# Designing a minibinder for a STAS domain protein

An arginine stands out at this binding site, a long, positively charged side chain among leucines, isoleucines and a phenylalanine. It belongs to a mostly helical surface of the target, a STAS domain-containing protein from Euryarchaeota.

Target sequence: MKKIPALRYRWGNTLDITTADREGKIVLSVTGRVDTSTAPELEQAINRQIENQKRQILLNFAGVTYISSGGLRVLLATAKKLKNPQDKFGLCCLAPEVLKILKLAGFTSIFAIYPSEGEALAGW

Starting minibinder, 93 residues: GKEAEEALEALLAVLGKYVIKKFLDRPDGEIDPDFDRLLDLMLDLVVAKTKEEIFDVLDEIEDVLDKKVKKDDPKIYKELKAKIKKVRDALNN

Modelled complex:
Amino acid sequence: MKKIPALRYRWGNTLDITTADREGKIVLSVTGRVDTSTAPELEQAINRQIENQKRQILLNFAGVTYISSGGLRVLLATAKKLKNPQDKFGLCCLAPEVLKILKLAGFTSIFAIYPSEGEALAGW
Amino acid sequence: GKEAEEALEALLAVLGKYVIKKFLDRPDGEIDPDFDRLLDLMLDLVVAKTKEEIFDVLDEIEDVLDKKVKKDDPKIYKELKAKIKKVRDALNN
């Protein structure tokens, strides 16, 4: 019997998420489109950090080309979970198209957004 | 045009602030499909390319406003309806 491995069957849409731990400050570097089909992968990656008591989380969106309402919902849920005074949550390296979506949707007033990873972490 | 773009941005600013506040204020784990739907519609409006697409999304937004927001938050309901009318007027001139 032929067993087909779980090949990537999503055409054109995928997320790659890598994790760096900078002295307890977590940087999740995200590449791809954050849409309805991929947003759960981002949410799970964030939730794993929170479950491991890592509550200083930076999302590096340098590789993110698009964000959907599902992605925006994950960002909102994360901000709500990381609301304690010691918690940190922010985004960095937003492409102009993604920043425009966040700005028009009203998100830039509720998220810490930084031009670079270094500038974000310098104040944490 | 420029008037339509400005009217759309004004609508999105008020709608976005309202929907985001409702999402953040609701108890953890609760689902409110009406406000989740409004978030979807906001993004549809941001990315809409044609006049017909914009009108279709505005119709859906107004349906949610009339059925939910009018009762829950009548001052915001009135403001949003007025801003939607400005968008429609700017697109129809």
């Amino acid at each position: 019997m032929k067993k087909i491995p779980a090949l990537r069957y999503r055409w054109g849409n995928t997320l790659d998420i890598t994790t760096a731990d900078r002295e307890g400050k977590i940087v999740l570097s995200v590449t791809g489109r954050v849409d309805t089909s991929t947003a759960p992968e981002l949410e799970q990656a964030i939730n794993r950090q929170i479950e491991n008591q890592k509550r200083q989380i930076l999302l590096n969106f340098a590789g993110v080309t698009y964000i959907s309402s599902g992605g925006l919902r994950v960002l909102l849920a994360t901000a709500k979970k990381l609301k304690n005074p010691q918690d940190k949550f922010g985004l960095c390296c937003l492409a102009p198209e993604v920043l425009k979506i966040l700005k028009l949707a009203g998100f830039t007033s509720i998220f810490a957004i930084y031009p670079s990873e270094g500038e974000a972490l310098a104040g944490w | 045009g420029k008037e339509a773009e400005e009217a759309l941005e004004a609508l999105l600013a008020v709608l976005g602030k309202y929907v985001i506040k409702k999402f953040l204020d609701r108890p953890d784990g609760e689902i409110d499909p009406d406000f989740d739907r409004l978030l979807d519609l906001m993004l549809d409006l941001v990315v809409a390319k044609t006049k017909e697409e914009i009108f279709d999304v505005l119709d859906e937004i107004e349906d949610v406003l009339d059925k939910k927001v009018k009762k829950d938050d009548p001052k915001i309901y009135k403001e949003l309806k007025a801003k939607i009318k400005k968008v429609r007027d700017a697109l129809n001139n």

That arginine, the target's Arg73, initially forms salt bridges with Asp36 and Asp40 of the binder, whose first two helices supply most of the interface. All structures here, and all verdicts on whether a change strengthens, weakens or maintains binding, come from computation rather than measurement. Each variant is compared with the running best, at first the starting design.

## L43G

Leu43, in the binder's second helix, rests against the target's Ser68 and Ser69. What happens when glycine removes its side chain?

The change is predicted to be harmless, but brings no gain and is not kept. Gly43 only grazes Ser69, while binder Phe23, Leu39 and Val46 pick up contacts with target Ala77, Leu76 and Ala105, respectively, which may compensate.

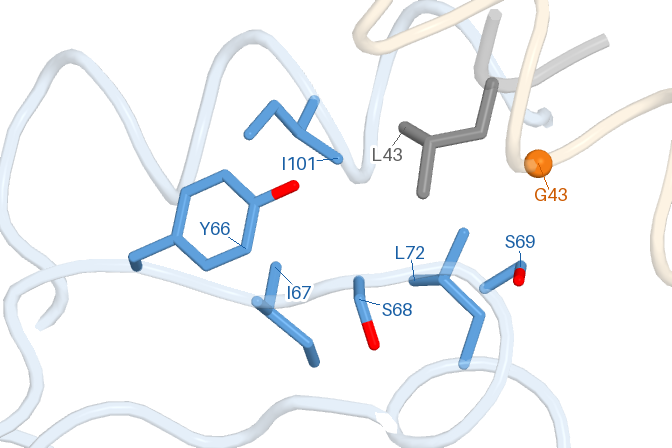
L43G, with the old residue in gray, the new in orange, and target residues including Ser68 and Ser69 in blue. Only one of the repeated predictions is pictured each time, with dashes for its possible hydrogen bonds; the text follows the consensus of the predictions, so the two can differ.

## L12V

In the binder's first helix, Leu12 just brushes the target's Leu104. How does the shorter valine fare?

It comes out level in the prediction and is set aside. Val12 settles against Leu104, while binder Asp36 loses its salt bridge to target Arg73, so gain and loss may cancel.

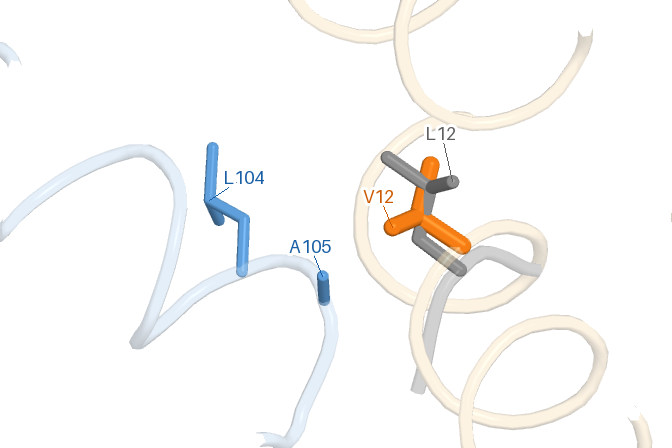
L12V beside the target's Leu104 and Ala105.

## V46R

Val46, in the binder's second helix, lies against the target's Ile101 and Leu104. What does arginine do here?

The modelled interface deteriorates, and valine stays. Arg46 still meets Leu104 but loses Ile101. A long, charged side chain is probably a poor partner for this hydrophobic patch.

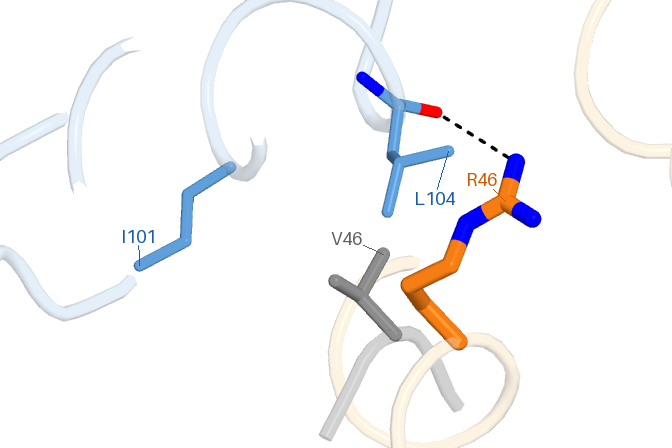
V46R with the target's Ile101 and Leu104.

## L43Q

What if binder Leu43, next to the target's Ser68 and Ser69, becomes a polar glutamine?

Predicted binding is about the same, so leucine remains. Gln43 keeps the Ser68 contact and hydrogen-bonds to the backbone of target Ile67, perhaps making up for lost packing against Ser69.

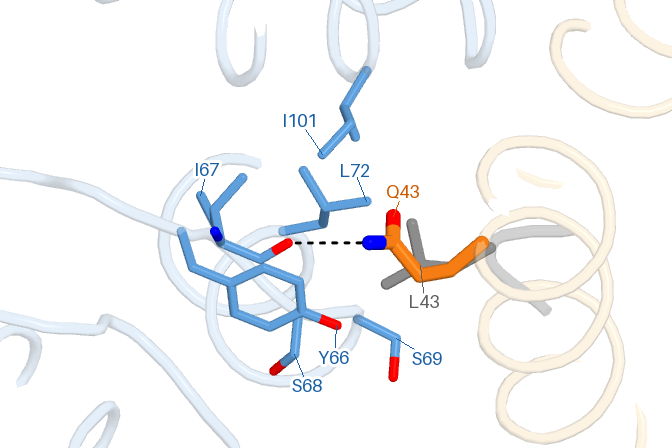
L43Q near the target's Ile67, Ser68 and Ser69.

## L43N

Asparagine carries the same amide on a shorter stem. How does it compare with binder Leu43 against the target's two serines?

The modelled interface holds steady, and the running best is unchanged. Asn43 makes only glancing contact with the target, from Tyr66 through Ser69 and at Leu72 and Ile101. Together with glycine and glutamine, it suggests that close packing here is dispensable in this design.

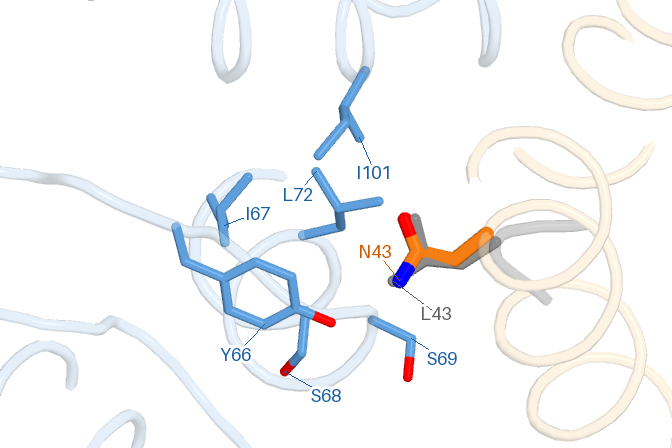
L43N among the target's Tyr66 to Ser69, Leu72 and Ile101.

## R26M

Arg26, in a binder loop, hydrogen-bonds through its backbone to the target's Lys80. Does a switch to uncharged methionine matter?

The swap is predicted to be harmless and is not adopted. Met26 makes the same bond, as might be expected when the side chain takes no part in it.

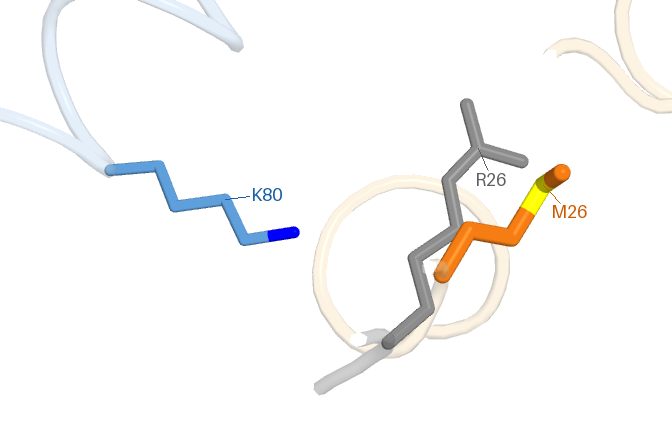
R26M beside the target's Lys80.

## E9M

Glu9, in the binder's first helix, leans on the target's Leu104. What follows when it becomes hydrophobic methionine?

Neither version pulls ahead in the prediction, so glutamate stays. Met9 also leans on Leu104, and the carbon portion of either side chain may be enough for this contact.

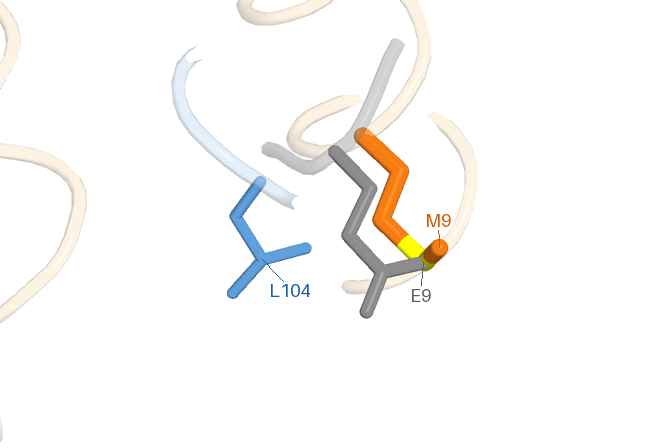
E9M beside the target's Leu104.

## I20K/L43Y

Ile20, in the binder's first helix, contacts the target's Gly106, Phe107 and Ile110, while binder Leu43 meets target Ser68 and Ser69. What do lysine and tyrosine do in their places?

The pair comes out even in the prediction and is not carried forward. Lys20 keeps isoleucine's partners and hydrogen-bonds to the Gly106 backbone. Tyr43 hydrogen-bonds to target Tyr66 and the Ile67 backbone, and extends its packing to Leu72 and Ile101. However, binder Asp36 loses its packing and salt bridge with target Arg73, and binder Met42 its packing with target Ala105, possibly offsetting those gains.

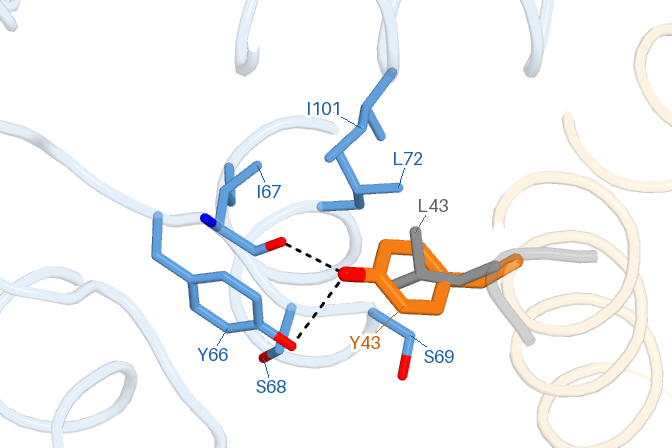
L43Y with the target's Tyr66 to Ser69, Leu72 and Ile101.

## L24V

Leu24, in the binder's first helix, lightly touches the target's Leu76, Lys80 and Ile110. What is the effect of shortening it to valine?

The modelled interface improves, and this variant becomes the running best. Val24 merely skims Leu76 and Lys80, but its surroundings shift. Binder Phe23 trades target Arg73 for Lys80, binder Asp28 moves its salt bridge from target Lys80 to Lys83, and binder Leu39 gains target Leu76. Binder Asp36 stops packing against Arg73. The benefit may come from this resettling more than from valine's own contacts.

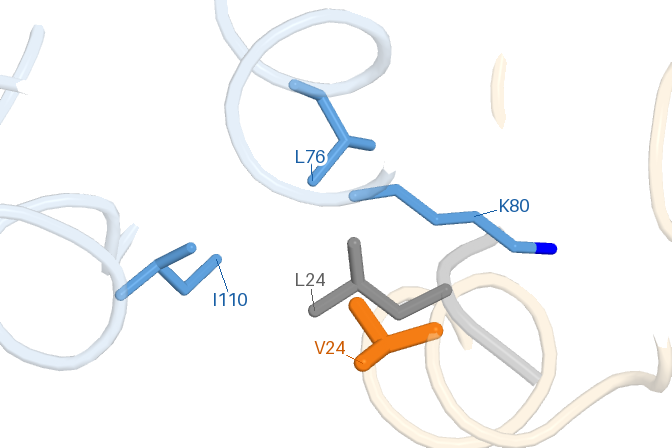
L24V with the target's Leu76, Lys80 and Ile110.

## L39A/V46L

In the binder's second helix, Leu39 now rests on the target's Leu76, and Val46 on its Ile101, Leu104 and Ala105. What if the first shrinks while the second grows?

This variant comes out far behind in the prediction and is dropped. The model cannot place it reliably on the target, so its contacts are unknown. Alanine may leave a gap, or leucine may crowd its neighbours, but neither change can be singled out.

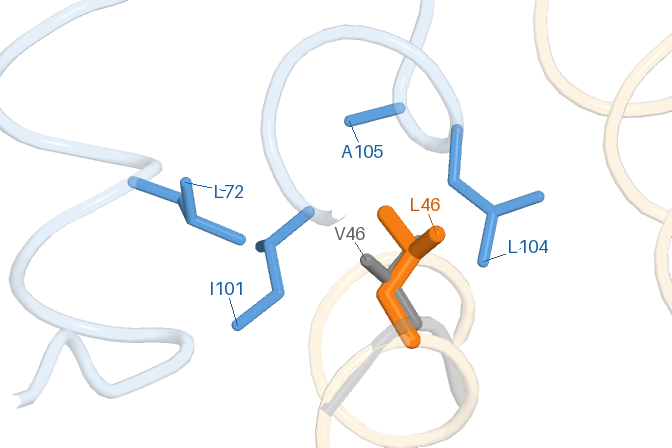
V46L, with the variant laid onto the earlier design's pose, near the target's Leu72, Ile101, Leu104 and Ala105.

## D44A

In the running best, Asp44 of the second helix hydrogen-bonds to the target's Ser69. How does alanine, a good helix former, perform instead?

The change is predicted to be very harmful, and aspartate is retained. Ala44 has no lasting contact with the target. Its methyl group cannot accept the serine's hydrogen bond, which probably helps position this helix.

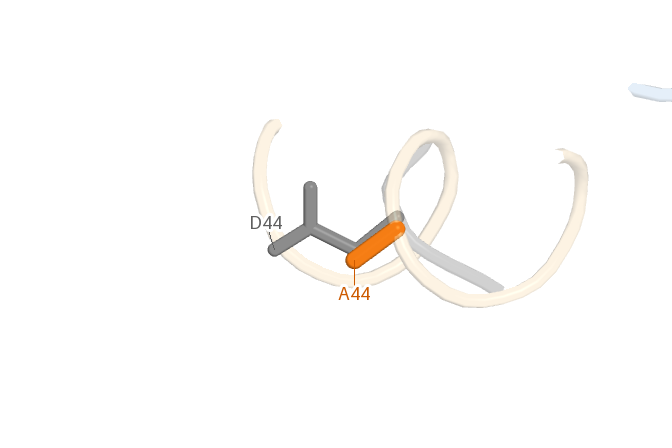
D44A, with the old binder laid onto the new pose and no target residue close enough to draw.

## F35E/E62D

Neither Phe35 in the binder's second helix nor Glu62 in its third is in stable contact with the target. What comes of making them glutamate and aspartate?

Together they are predicted to be helpful, and both join L24V in the running best. Neither new residue engages the target. A close approach between the positive charges of binder Arg26 and target Lys80 disappears, but direct contacts do not explain the gain, and neither change was tried alone.

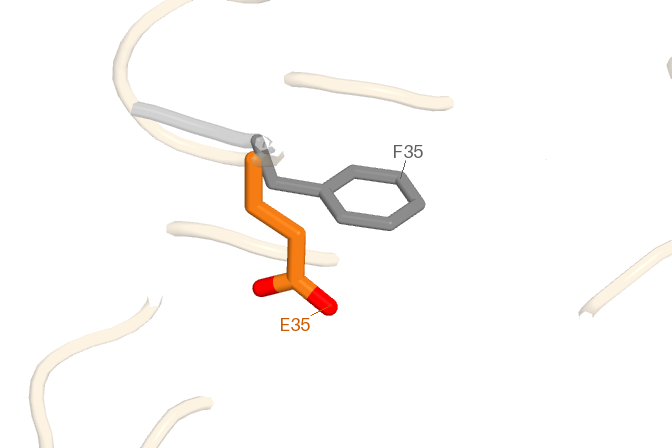
F35E, with no target residue near enough to be shown.

## F23L

Phe23, in the binder's first helix, lies across the target's Leu76, Ala77 and Lys80, and its backbone hydrogen-bonds to that lysine. How does leucine compare?

The modelled interface deteriorates sharply, so phenylalanine stays. Leu23 contacts target Arg73 and Leu76 but lets go of Ala77 and Lys80. Among other shifts, Lys80 now bonds to binder Val24 and Asp28, while binder Glu9 and Ile20 lose target Leu104 and Leu76, respectively. The broad ring likely spans a surface that leucine cannot cover.

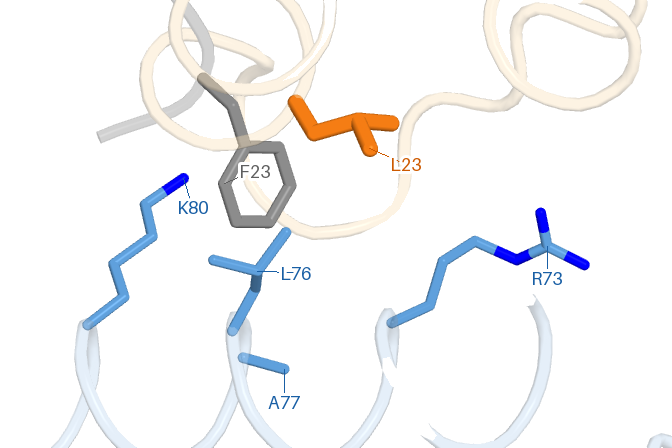
F23L with the target's Arg73, Leu76, Ala77 and Lys80.

## D44N/V46W

Binder Asp44 bonds to the target's Ser69, and binder Val46 sits against its Ile101, Leu104 and Ala105. What happens with a neutral amide at the first position and tryptophan at the second?

The pair falls far behind in the prediction and is discarded. Asn44 has no steady partner on the target, and Trp46 keeps Ile101 and Leu104 but exchanges Ala105 for Lys100. Binder Phe23 and Leu43 also lose packing against target Lys80 and Arg73, respectively. The missing hydrogen bond, the added bulk or both could be responsible.

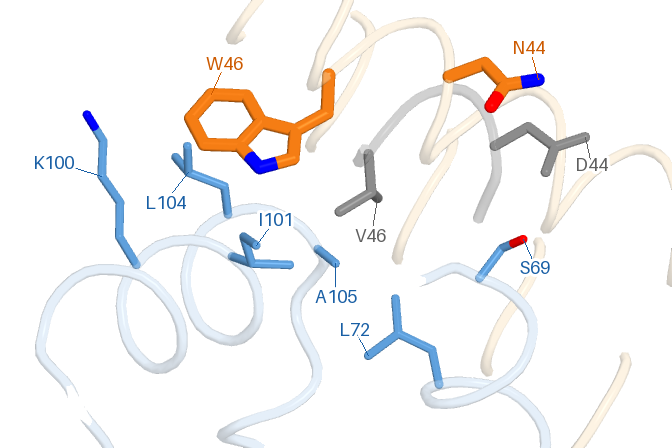
D44N/V46W with the target's Ser69, Leu72, Lys100, Ile101, Leu104 and Ala105.

## M42F

Met42, in the binder's second helix, now makes only faint contact with the target's Ala105. What does phenylalanine do in its place?

It comes out ahead in the prediction and enters the running best. Phe42 packs against Ala105, whose small side chain plausibly leaves room for a flat ring to lie close to the target helix.

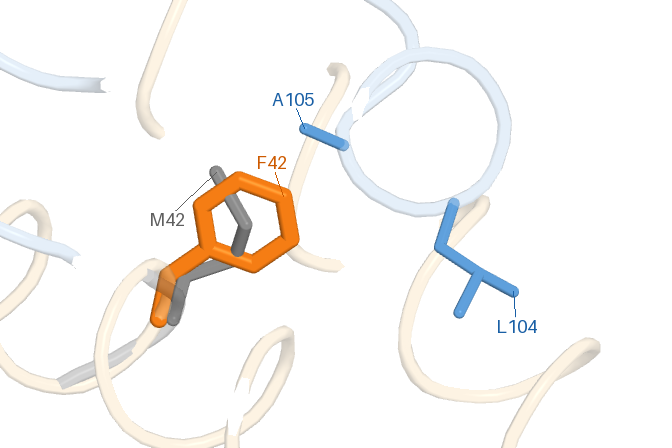
M42F beside the target's Leu104 and Ala105.

## F42L

With binder Phe42 resting on the target's Ala105, what happens if leucine, also hydrophobic, takes over?

The change is predicted to be strongly harmful, and Phe42 is kept. Leu42 still contacts Ala105, and the second helix gains contacts with target Ser68, Ser69 and Phe107. Yet binder Phe23 loses its hold on target Lys80, and binder Asp36 its salt bridge to target Arg73. The ring's shape may help seat the whole binder.

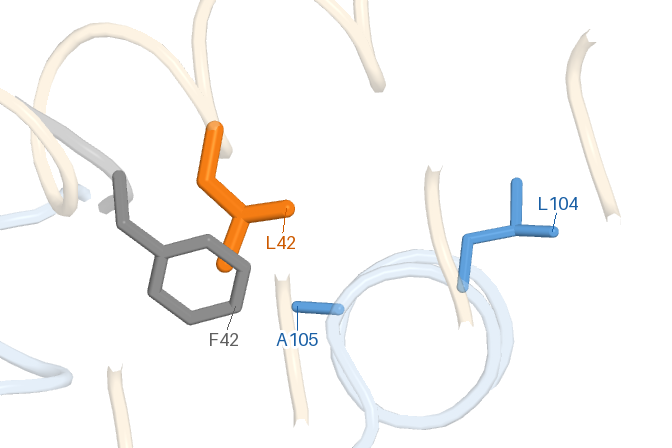
F42L beside the target's Leu104 and Ala105.

## L24V/F35E/M42F/E62D

The overall best carries these four changes. It comes out far ahead of the start in the prediction, with a confidently modelled interface.

Final sequence: GKEAEEALEALLAVLGKYVIKKFVDRPDGEIDPDEDRLLDLFLDLVVAKTKEEIFDVLDEIDDVLDKKVKKDDPKIYKELKAKIKKVRDALNN

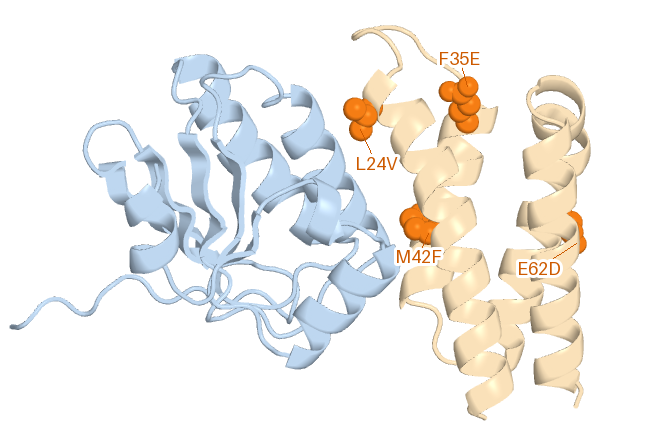
The final complex, with the target pale blue, the binder pale orange and the side chains of L24V/F35E/M42F/E62D as orange spheres.

## What this target wants from a binder

The predictions favor aromatic rings at binder positions 23 and 42, the first across the target's Leu76, Ala77 and Lys80, the second on its Ala105. They also favor a compact hydrophobic residue at 46, with valine fitting against target Ile101, Leu104 and Ala105. Binder Ile20 and Leu39 add packing around target Leu76.

Acidic binder residues supply the main polar contacts: Asp44 bonds to target Ser69, Asp36 and Asp40 pair with target Arg73, and Asp28 with target Lys83. Of these, only Asp44 was tested directly. Valine is preferred to leucine at binder position 24, and F35E/E62D helps in the model without touching the target. Positions 9, 12, 26 and 43 tolerate the changes tried in the starting design.

The predictions argue against leucine in place of either ring, alanine at 44 and arginine at 46. Larger hydrophobic residues at 46 also deserve caution, although they were tried only alongside other changes.